Student: The target is YcgZ, a two-component-system connector protein from Enterobacter. Its site is a largely hydrophobic helical surface with an adjoining loop and several charged side chains.

The target sequence: MTDTYKNASGNSTSLPALAPPSGEETLGRVVMEMLRGGQEINRHSLCVKLAAQIDLSTDPALEAQLSELLGLVLNKS

The starting minibinder, 85 residues long: SSFVLEFFLRFLDEGKLSVEELKELADRTPMPEEYRERFKRIAERIRNDPVLQGYLIAVIVAYASGNLEEALELYEKRVERRFSQ

In silico complex, binder last:
Amino acid sequence: MTDTYKNASGNSTSLPALAPPSGEETLGRVVMEMLRGGQEINRHSLCVKLAAQIDLSTDPALEAQLSELLGLVLNKS
Amino acid sequence: SSFVLEFFLRFLDEGKLSVEELKELADRTPMPEEYRERFKRIAERIRNDPVLQGYLIAVIVAYASGNLEEALELYEKRVERRFSQ
């Protein structure tokens, strides 16, 4: 895609100077990890995976997207 | 685009998608035509297998993140193991 959104361009407030990944891109990454692990794709396994990814996240923009996805998966509307 | 997410959430909620829904997802996802045709053929093969439908949708979602080749490889490996068992 583009270069890393990270600081190749180097600003002090870093961050969302590059666009954060889209919700679809984030979902794609999570799903790829599940595919690599041989996990079935369903509501339960996805919720577990999203919660784990949120816990591991060090990027506030990513964490926000993961949290939004988790909300959608748990419920909806 | 958000339609991929909508189809994915529908699958999660209903546990399955129809062949028509799977083909619509393939039609609306930007991808090379050869992959689109491949996904449509797969959709027909797995119309009665929700586990494999979940994997197919996951591959299309992963394509949105730019990982199509790896996703297809993993999908084929899982499908082969499932049908070989």

How do the two meet?

Tutor: Binder helix 1 lies against target L27, L46, L72 and V73, while helices 4 and 5 cover the target helix around M32 and the loop from G38 to I41. All structures and outcomes here are computed rather than measured, reflecting how a structure prediction model rates each variant's interface. Each round mutates the template, the best binder so far, and is compared with it.

Student: Round 1 is F8->L + Y55->R. F8, in helix 1, touches target L27, V31, I41 and L46. Y55, in helix 4, touches target L35 and Q39 through I41, hydrogen-bonding to the Q39 backbone.

Tutor: The pair ranks better and becomes the template. L8 keeps target L27 and L46, and R55 keeps L35 and the hydrogen bond. Binder L5 and V61 pick up target L27 and V31, respectively. Removing two rings may let the helices settle differently, though neither mutation can be credited alone.

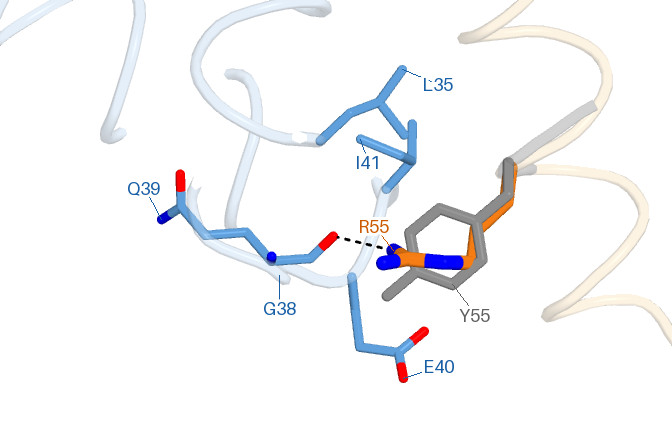
Y55->R near target L35, Q39 and I41, with the old side chain gray, the new one orange and target residues blue. Only one of the repeated predictions is pictured each time, with dashes for its possible hydrogen bonds; the text goes by what most predictions agree on, which may be fewer bonds.

Student: Round 2 is L9->V + L74->F. Binder L9 rests on target L72 and V73, and L74, in helix 5, on target R36.

Tutor: This ranks worse, and the model cannot place the binder reliably. Valine may reach too little or phenylalanine take up too much room, but the effects are inseparable.

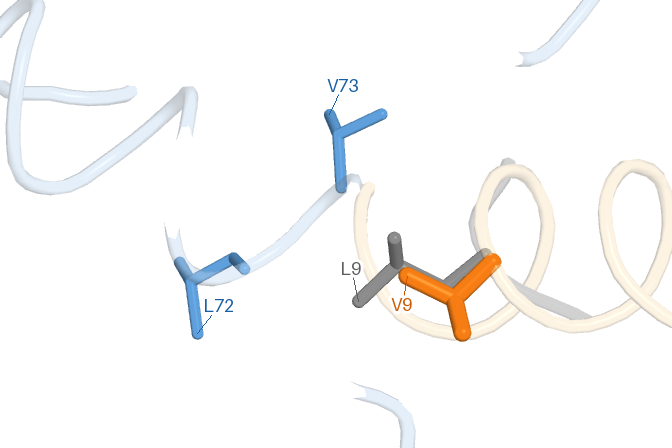
L9->V beside target L72 and V73.

Student: What about G54->E in round 3? This helix 4 glycine only grazes target I41.

Tutor: It comes out behind. E54 lies against target I41 and hydrogen-bonds to its backbone, but binder L8 loses target L46, A58 loses I41, and L12 loses a backbone hydrogen bond to R43. Accommodating glutamate may cost more than its bond returns.

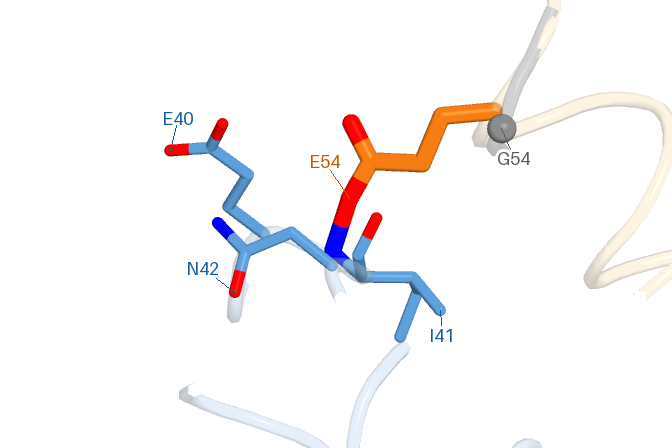
G54->E beside target E40, I41 and N42.

Student: Round 4 is S65->G, further along helix 4, where serine touches target G28.

Tutor: It ranks better and is carried forward. G65 only brushes target E24, E25 and G28, and binder R55 loses its hydrogen bond. Since target G28 has no side chain, a glycine opposite probably lets the two helices approach comfortably.

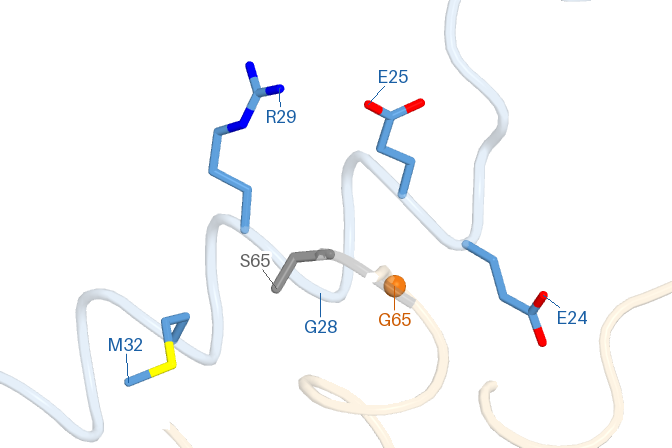
S65->G opposite target E24, E25 and G28.

Student: Round 5 changes helix 1 with L5->I + L9->W + F11->M + L12->M. On the target, L5 touches L27 and L69, L9 touches L72 and V73, F11 grazes I41, and L12 meets N42, R43, L46 and V73.

Tutor: The variant falls far behind, with no dependable placement. All the replacements are hydrophobic, which suggests that shape matters on this face too, although no single culprit emerges.

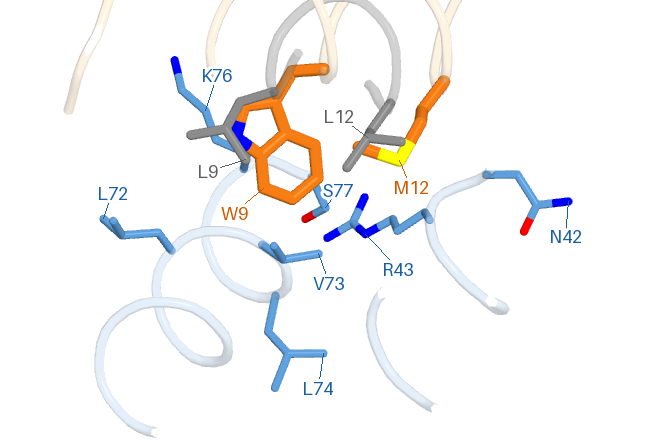
L9->W + L12->M near target N42, R43, L72 and V73.

Student: Round 6 is E34->D, in helix 3, with no lasting target contact.

Tutor: The ranking is essentially unchanged. D34 makes no stable contact either, and shortening a side chain away from the interface while keeping its charge probably disturbs little.

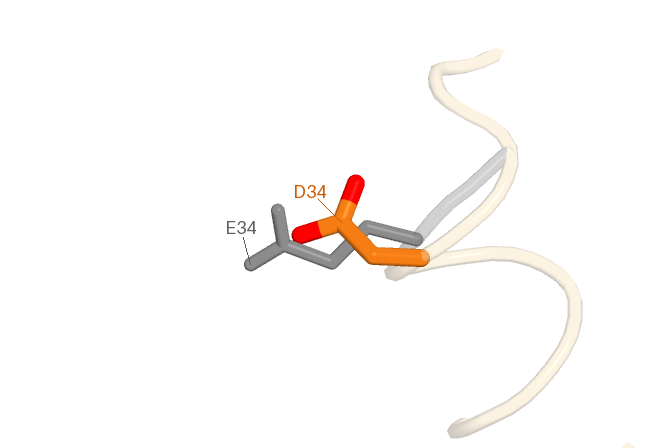
E34->D, with no target residue close enough to draw.

Student: Round 7 is G65->K, at the glycine skimming target E24, E25 and G28. What happens?

Tutor: It ranks far worse, and the binding arrangement becomes uncertain. Lysine could in principle pair with those glutamates, but there seems to be too little room for it.

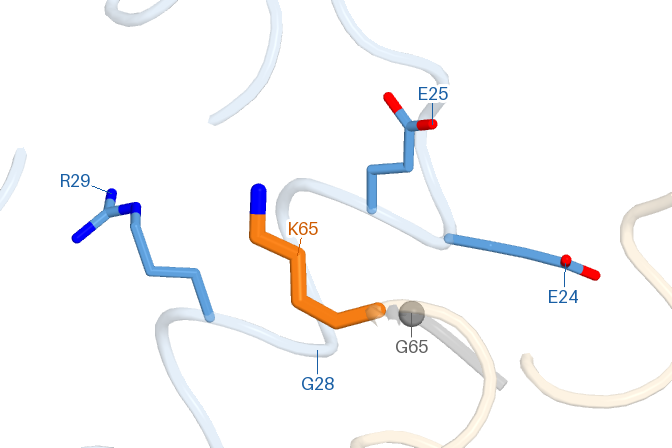
G65->K near target E24, E25, G28 and R29.

Student: Round 8 is R41->E. This binder arginine, in helix 3, has no consistent partner on the target.

Tutor: The prediction puts it ahead, so it joins the template. E41 has no partner either, but binder R55 now touches target L35, and A58 touches V31. The charge reversal may act indirectly; local contacts don't explain it.

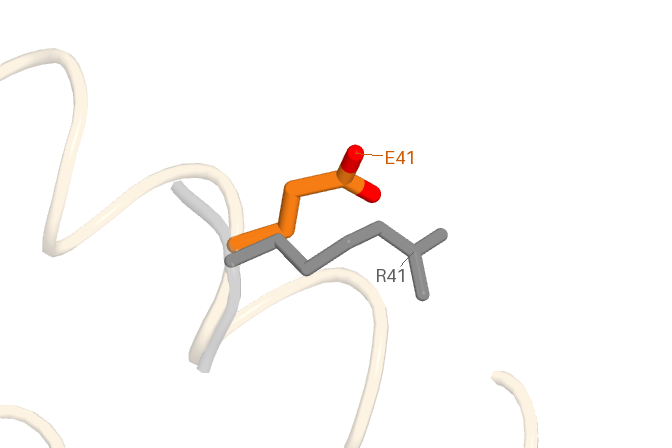
R41->E, with no target residue within drawing range.

Student: Round 9 is L74->I. The leucine currently lies against target L35 and R36.

Tutor: That ranks worse, even though I74 keeps both and adds target M32. The contacts offer no explanation, but isoleucine branches next to the backbone and may suit this helix less well.

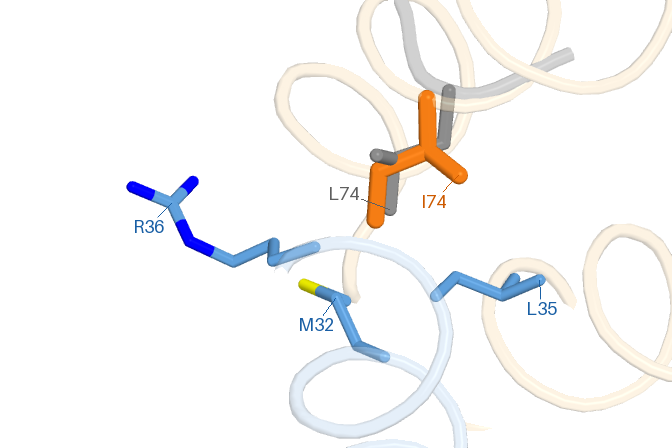
L74->I against target M32, L35 and R36.

Student: Round 10 repeats G54->E on the current template, where glycine still just reaches target I41.

Tutor: Here it ranks far worse. E54 again bonds to the target I41 backbone. Despite some gains elsewhere, binder L12, R55 and A58 lose target V73, L35 and V31, respectively, suggesting another costly trade of hydrophobic packing.

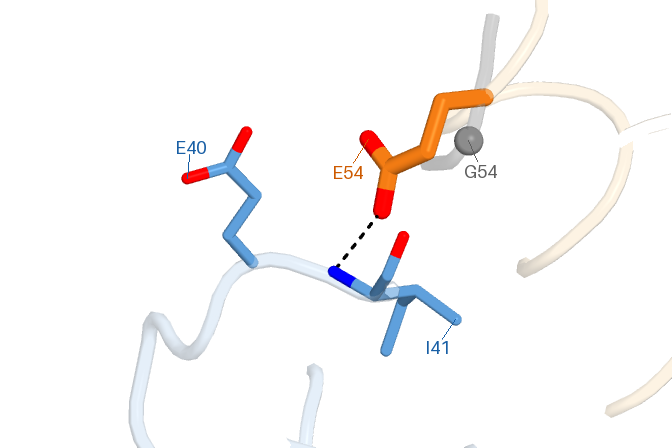
G54->E next to target E40 and I41.

Student: Round 11 is E37->R + G54->E + Y63->I + N67->Y. Binder E37, in helix 3, and Y63, in helix 4, lack steady target contacts. G54 grazes target I41, and loop residue N67 touches target M32.

Tutor: The set comes out ahead, and all four enter the template. Y67 spreads over target G28, R29 and M32, while E54 touches target E40 and I41 and makes its backbone bond. Binder A64 gains target E24; R37 and I63 stay out of contact. The tyrosine's broad ring may offset a glutamate that is unfavorable alone, but its contribution isn't isolated.

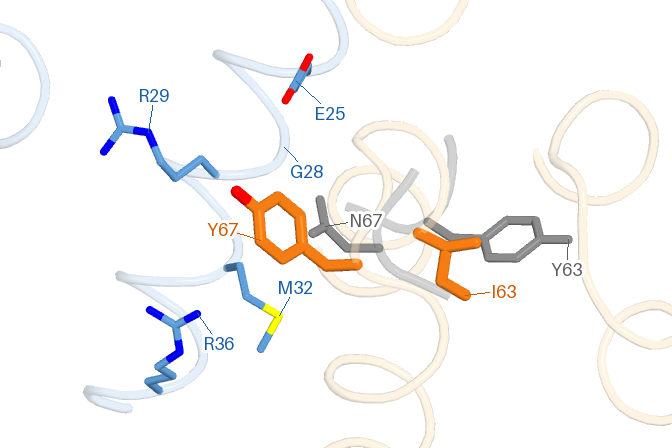
N67->Y + Y63->I, shown with target G28, R29 and M32.

Student: Round 12 is A62->N + L74->N. Both binder residues touch target M32, and L74 also meets L35.

Tutor: This lands far behind, without a trustworthy pose. A likely reason is that polar amides against methionine and leucine give up water and find no good hydrogen-bond partners.

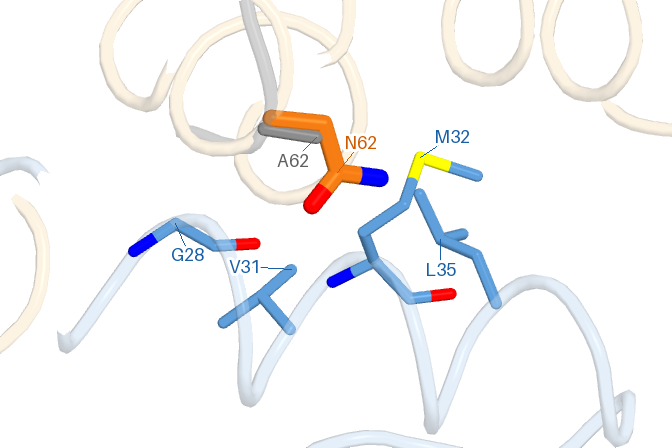
A62->N near target V31, M32 and L35, with the variant laid onto the earlier design's pose.

Student: Round 13 is Y67->W, replacing the ring over target G28, R29 and M32.

Tutor: Tryptophan ranks worse. It retains target R29 and M32 but loses G28, and binder A64 leaves target E24. The larger ring apparently fits this patch less closely.

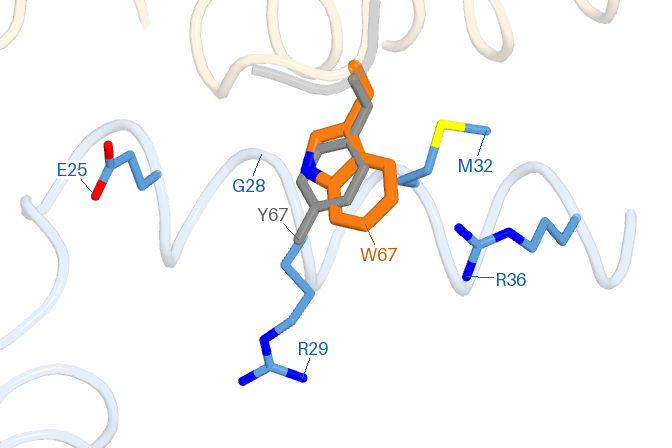
Y67->W beside target G28, R29 and M32.

Student: And G65->H in round 14? The glycine remains in faint contact with target E24, E25 and G28.

Tutor: It ranks far worse. H65 presses against target E24, L27 and G28, while binder L5 loses target L69 and A64 loses E24. The ring probably acts as a wedge, gaining contacts at its neighbors' expense.

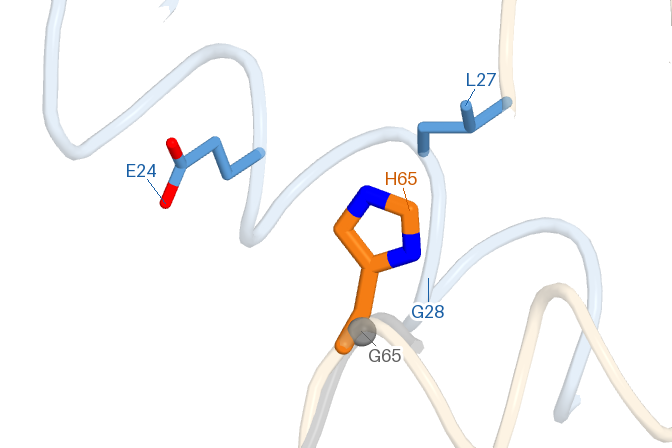
G65->H near target E24, L27 and G28, with the old binder laid onto the new pose.

Student: Round 15 is L12->M + A58->F + A62->I + G65->N. On the target, L12 touches N42, R43 and L46, A58 touches L35, A62 touches M32, and G65 skims the G28 patch.

Tutor: It comes out far behind, and no pose is convincing. Enlarging three small residues on one face of helix 4 plausibly holds it off the target, though the methionine may contribute too.

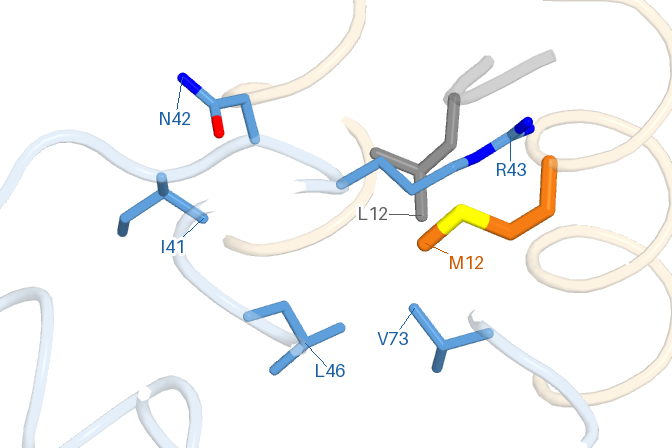
L12->M among target N42, R43, L46 and V73.

Student: Round 16 is E70->D + R78->E, in helix 5. E70 touches target M32 and R36, forming a salt bridge with the latter, and R78 hydrogen-bonds to that arginine's backbone.

Tutor: The pair ranks worse. D70 preserves the salt bridge and the M32 contact but stops packing along target R36. E78 loses the hydrogen bond, as expected for a carboxylate, and only brushes target L35. Either the shorter reach or the missing donor could be responsible.

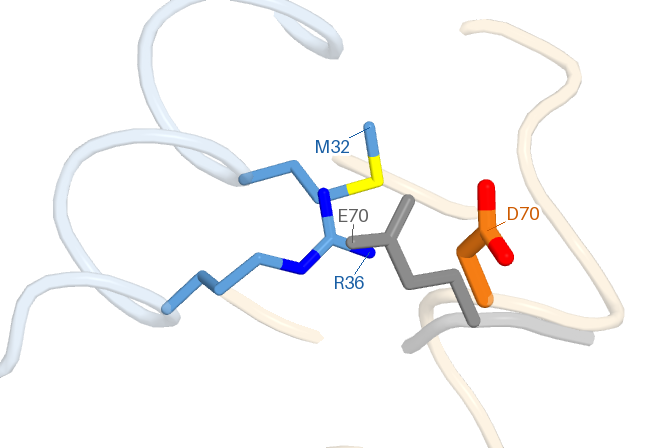
E70->D beside target M32 and R36.

Student: Round 17 is L5->V, where leucine contacts target L27 and L69.

Tutor: It comes out about level, so the template keeps leucine. V5 reaches both partners, suggesting that a smaller hydrophobic residue suffices. Binder A64 loses target E24 here too, so that loss alone is unlikely to explain other setbacks.

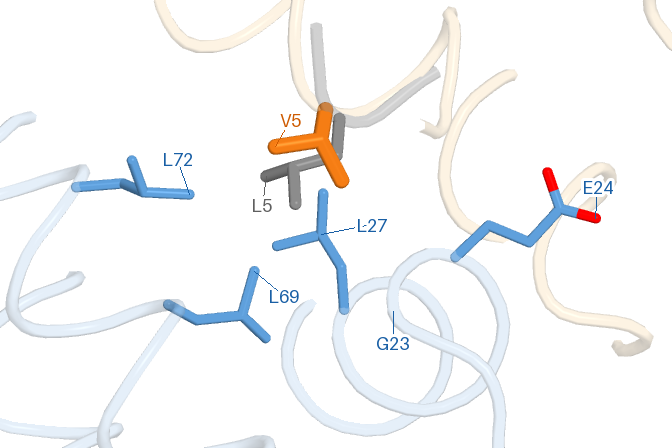
L5->V near target L27, L69 and L72.

Student: Round 18 is F3->W + L12->A + E54->D + R55->K. F3, in helix 1, grazes target E24, and L12 meets target N42, R43 and L46. E54 and R55 bond to the target backbone at I41 and Q39.

Tutor: The prediction places it far behind. W3 gains a hydrogen bond to target E24, but A12 keeps only target R43, and D54 and K55 lose both backbone bonds. The shorter side chains seem to release the target loop, though the blame can't be divided.

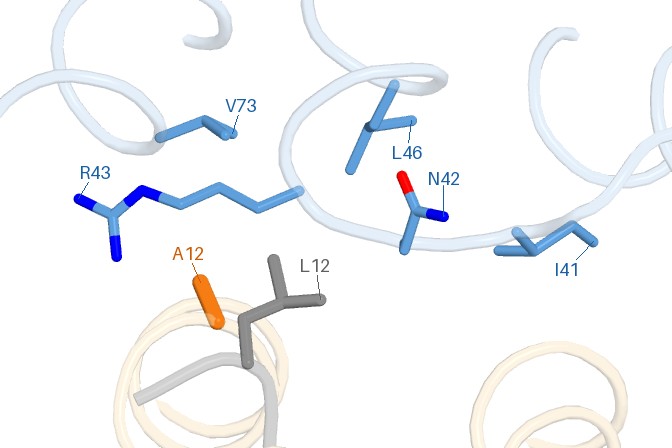
L12->A facing target N42, R43 and L46.

Student: Round 19 is D13->E + R55->I + G65->R + E70->W. D13 and E70 form salt bridges with target R43 and R36, R55 bonds to target Q39, and G65 lies lightly against target G28.

Tutor: It ranks far worse, leaving no reliable arrangement to inspect. Isoleucine and tryptophan cannot reproduce the old side chains' charged interactions, and arginine probably crowds position 65, as lysine and histidine appear to.

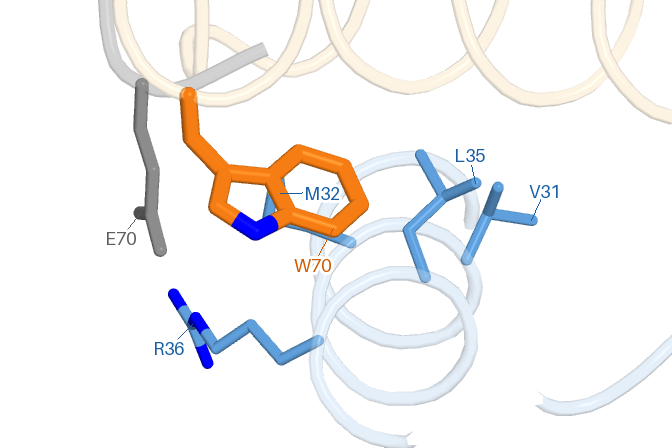
E70->W near target M32, L35 and R36, with the variant laid onto the earlier design's pose.

Student: Which design is best overall?

Tutor: The one from round 11, carrying F8->L + E37->R + R41->E + G54->E + Y55->R + Y63->I + S65->G + N67->Y. It ranks far better than the start, and its predicted interface is confident.

Its sequence: SSFVLEFLLRFLDEGKLSVEELKELADRTPMPEEYRRRFKEIAERIRNDPVLQERLIAVIVAIAGGYLEEALELYEKRVERRFSQ

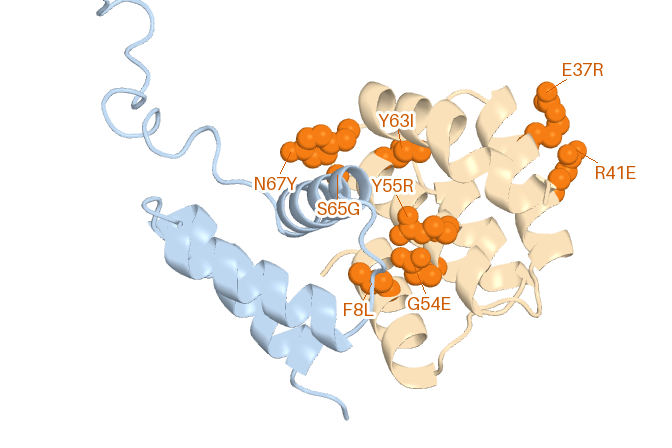
The final complex, with the target pale blue, the binder pale orange and side chains that differ from the start as orange spheres.

Student: So what does this target want from a binder?

Tutor: The predictions favor aliphatic side chains at binder positions 5, 8, 9 and 12, against target L27, L46, L69, L72 and V73. Leucine serves at all four, with valine tolerated at 5. Helix 4 does best with a compact face of A58, V61, A62 and especially G65. Around target M32, tyrosine is preferred to tryptophan at binder position 67, and leucine to isoleucine at 74.

At the polar edge, the favored design has salt bridges from D13 and E70 to target R43 and R36, and long side chains at 54, 55 and 78 that reach the target backbone. E54 comes out ahead only alongside its companion mutations.

The predictions argue against bulk at 65, and against combinations that put polar residues on the target's M32 and L35 patch or shorten the side chains holding its loop. An added contact can still leave a design behind when the surrounding packing suffers.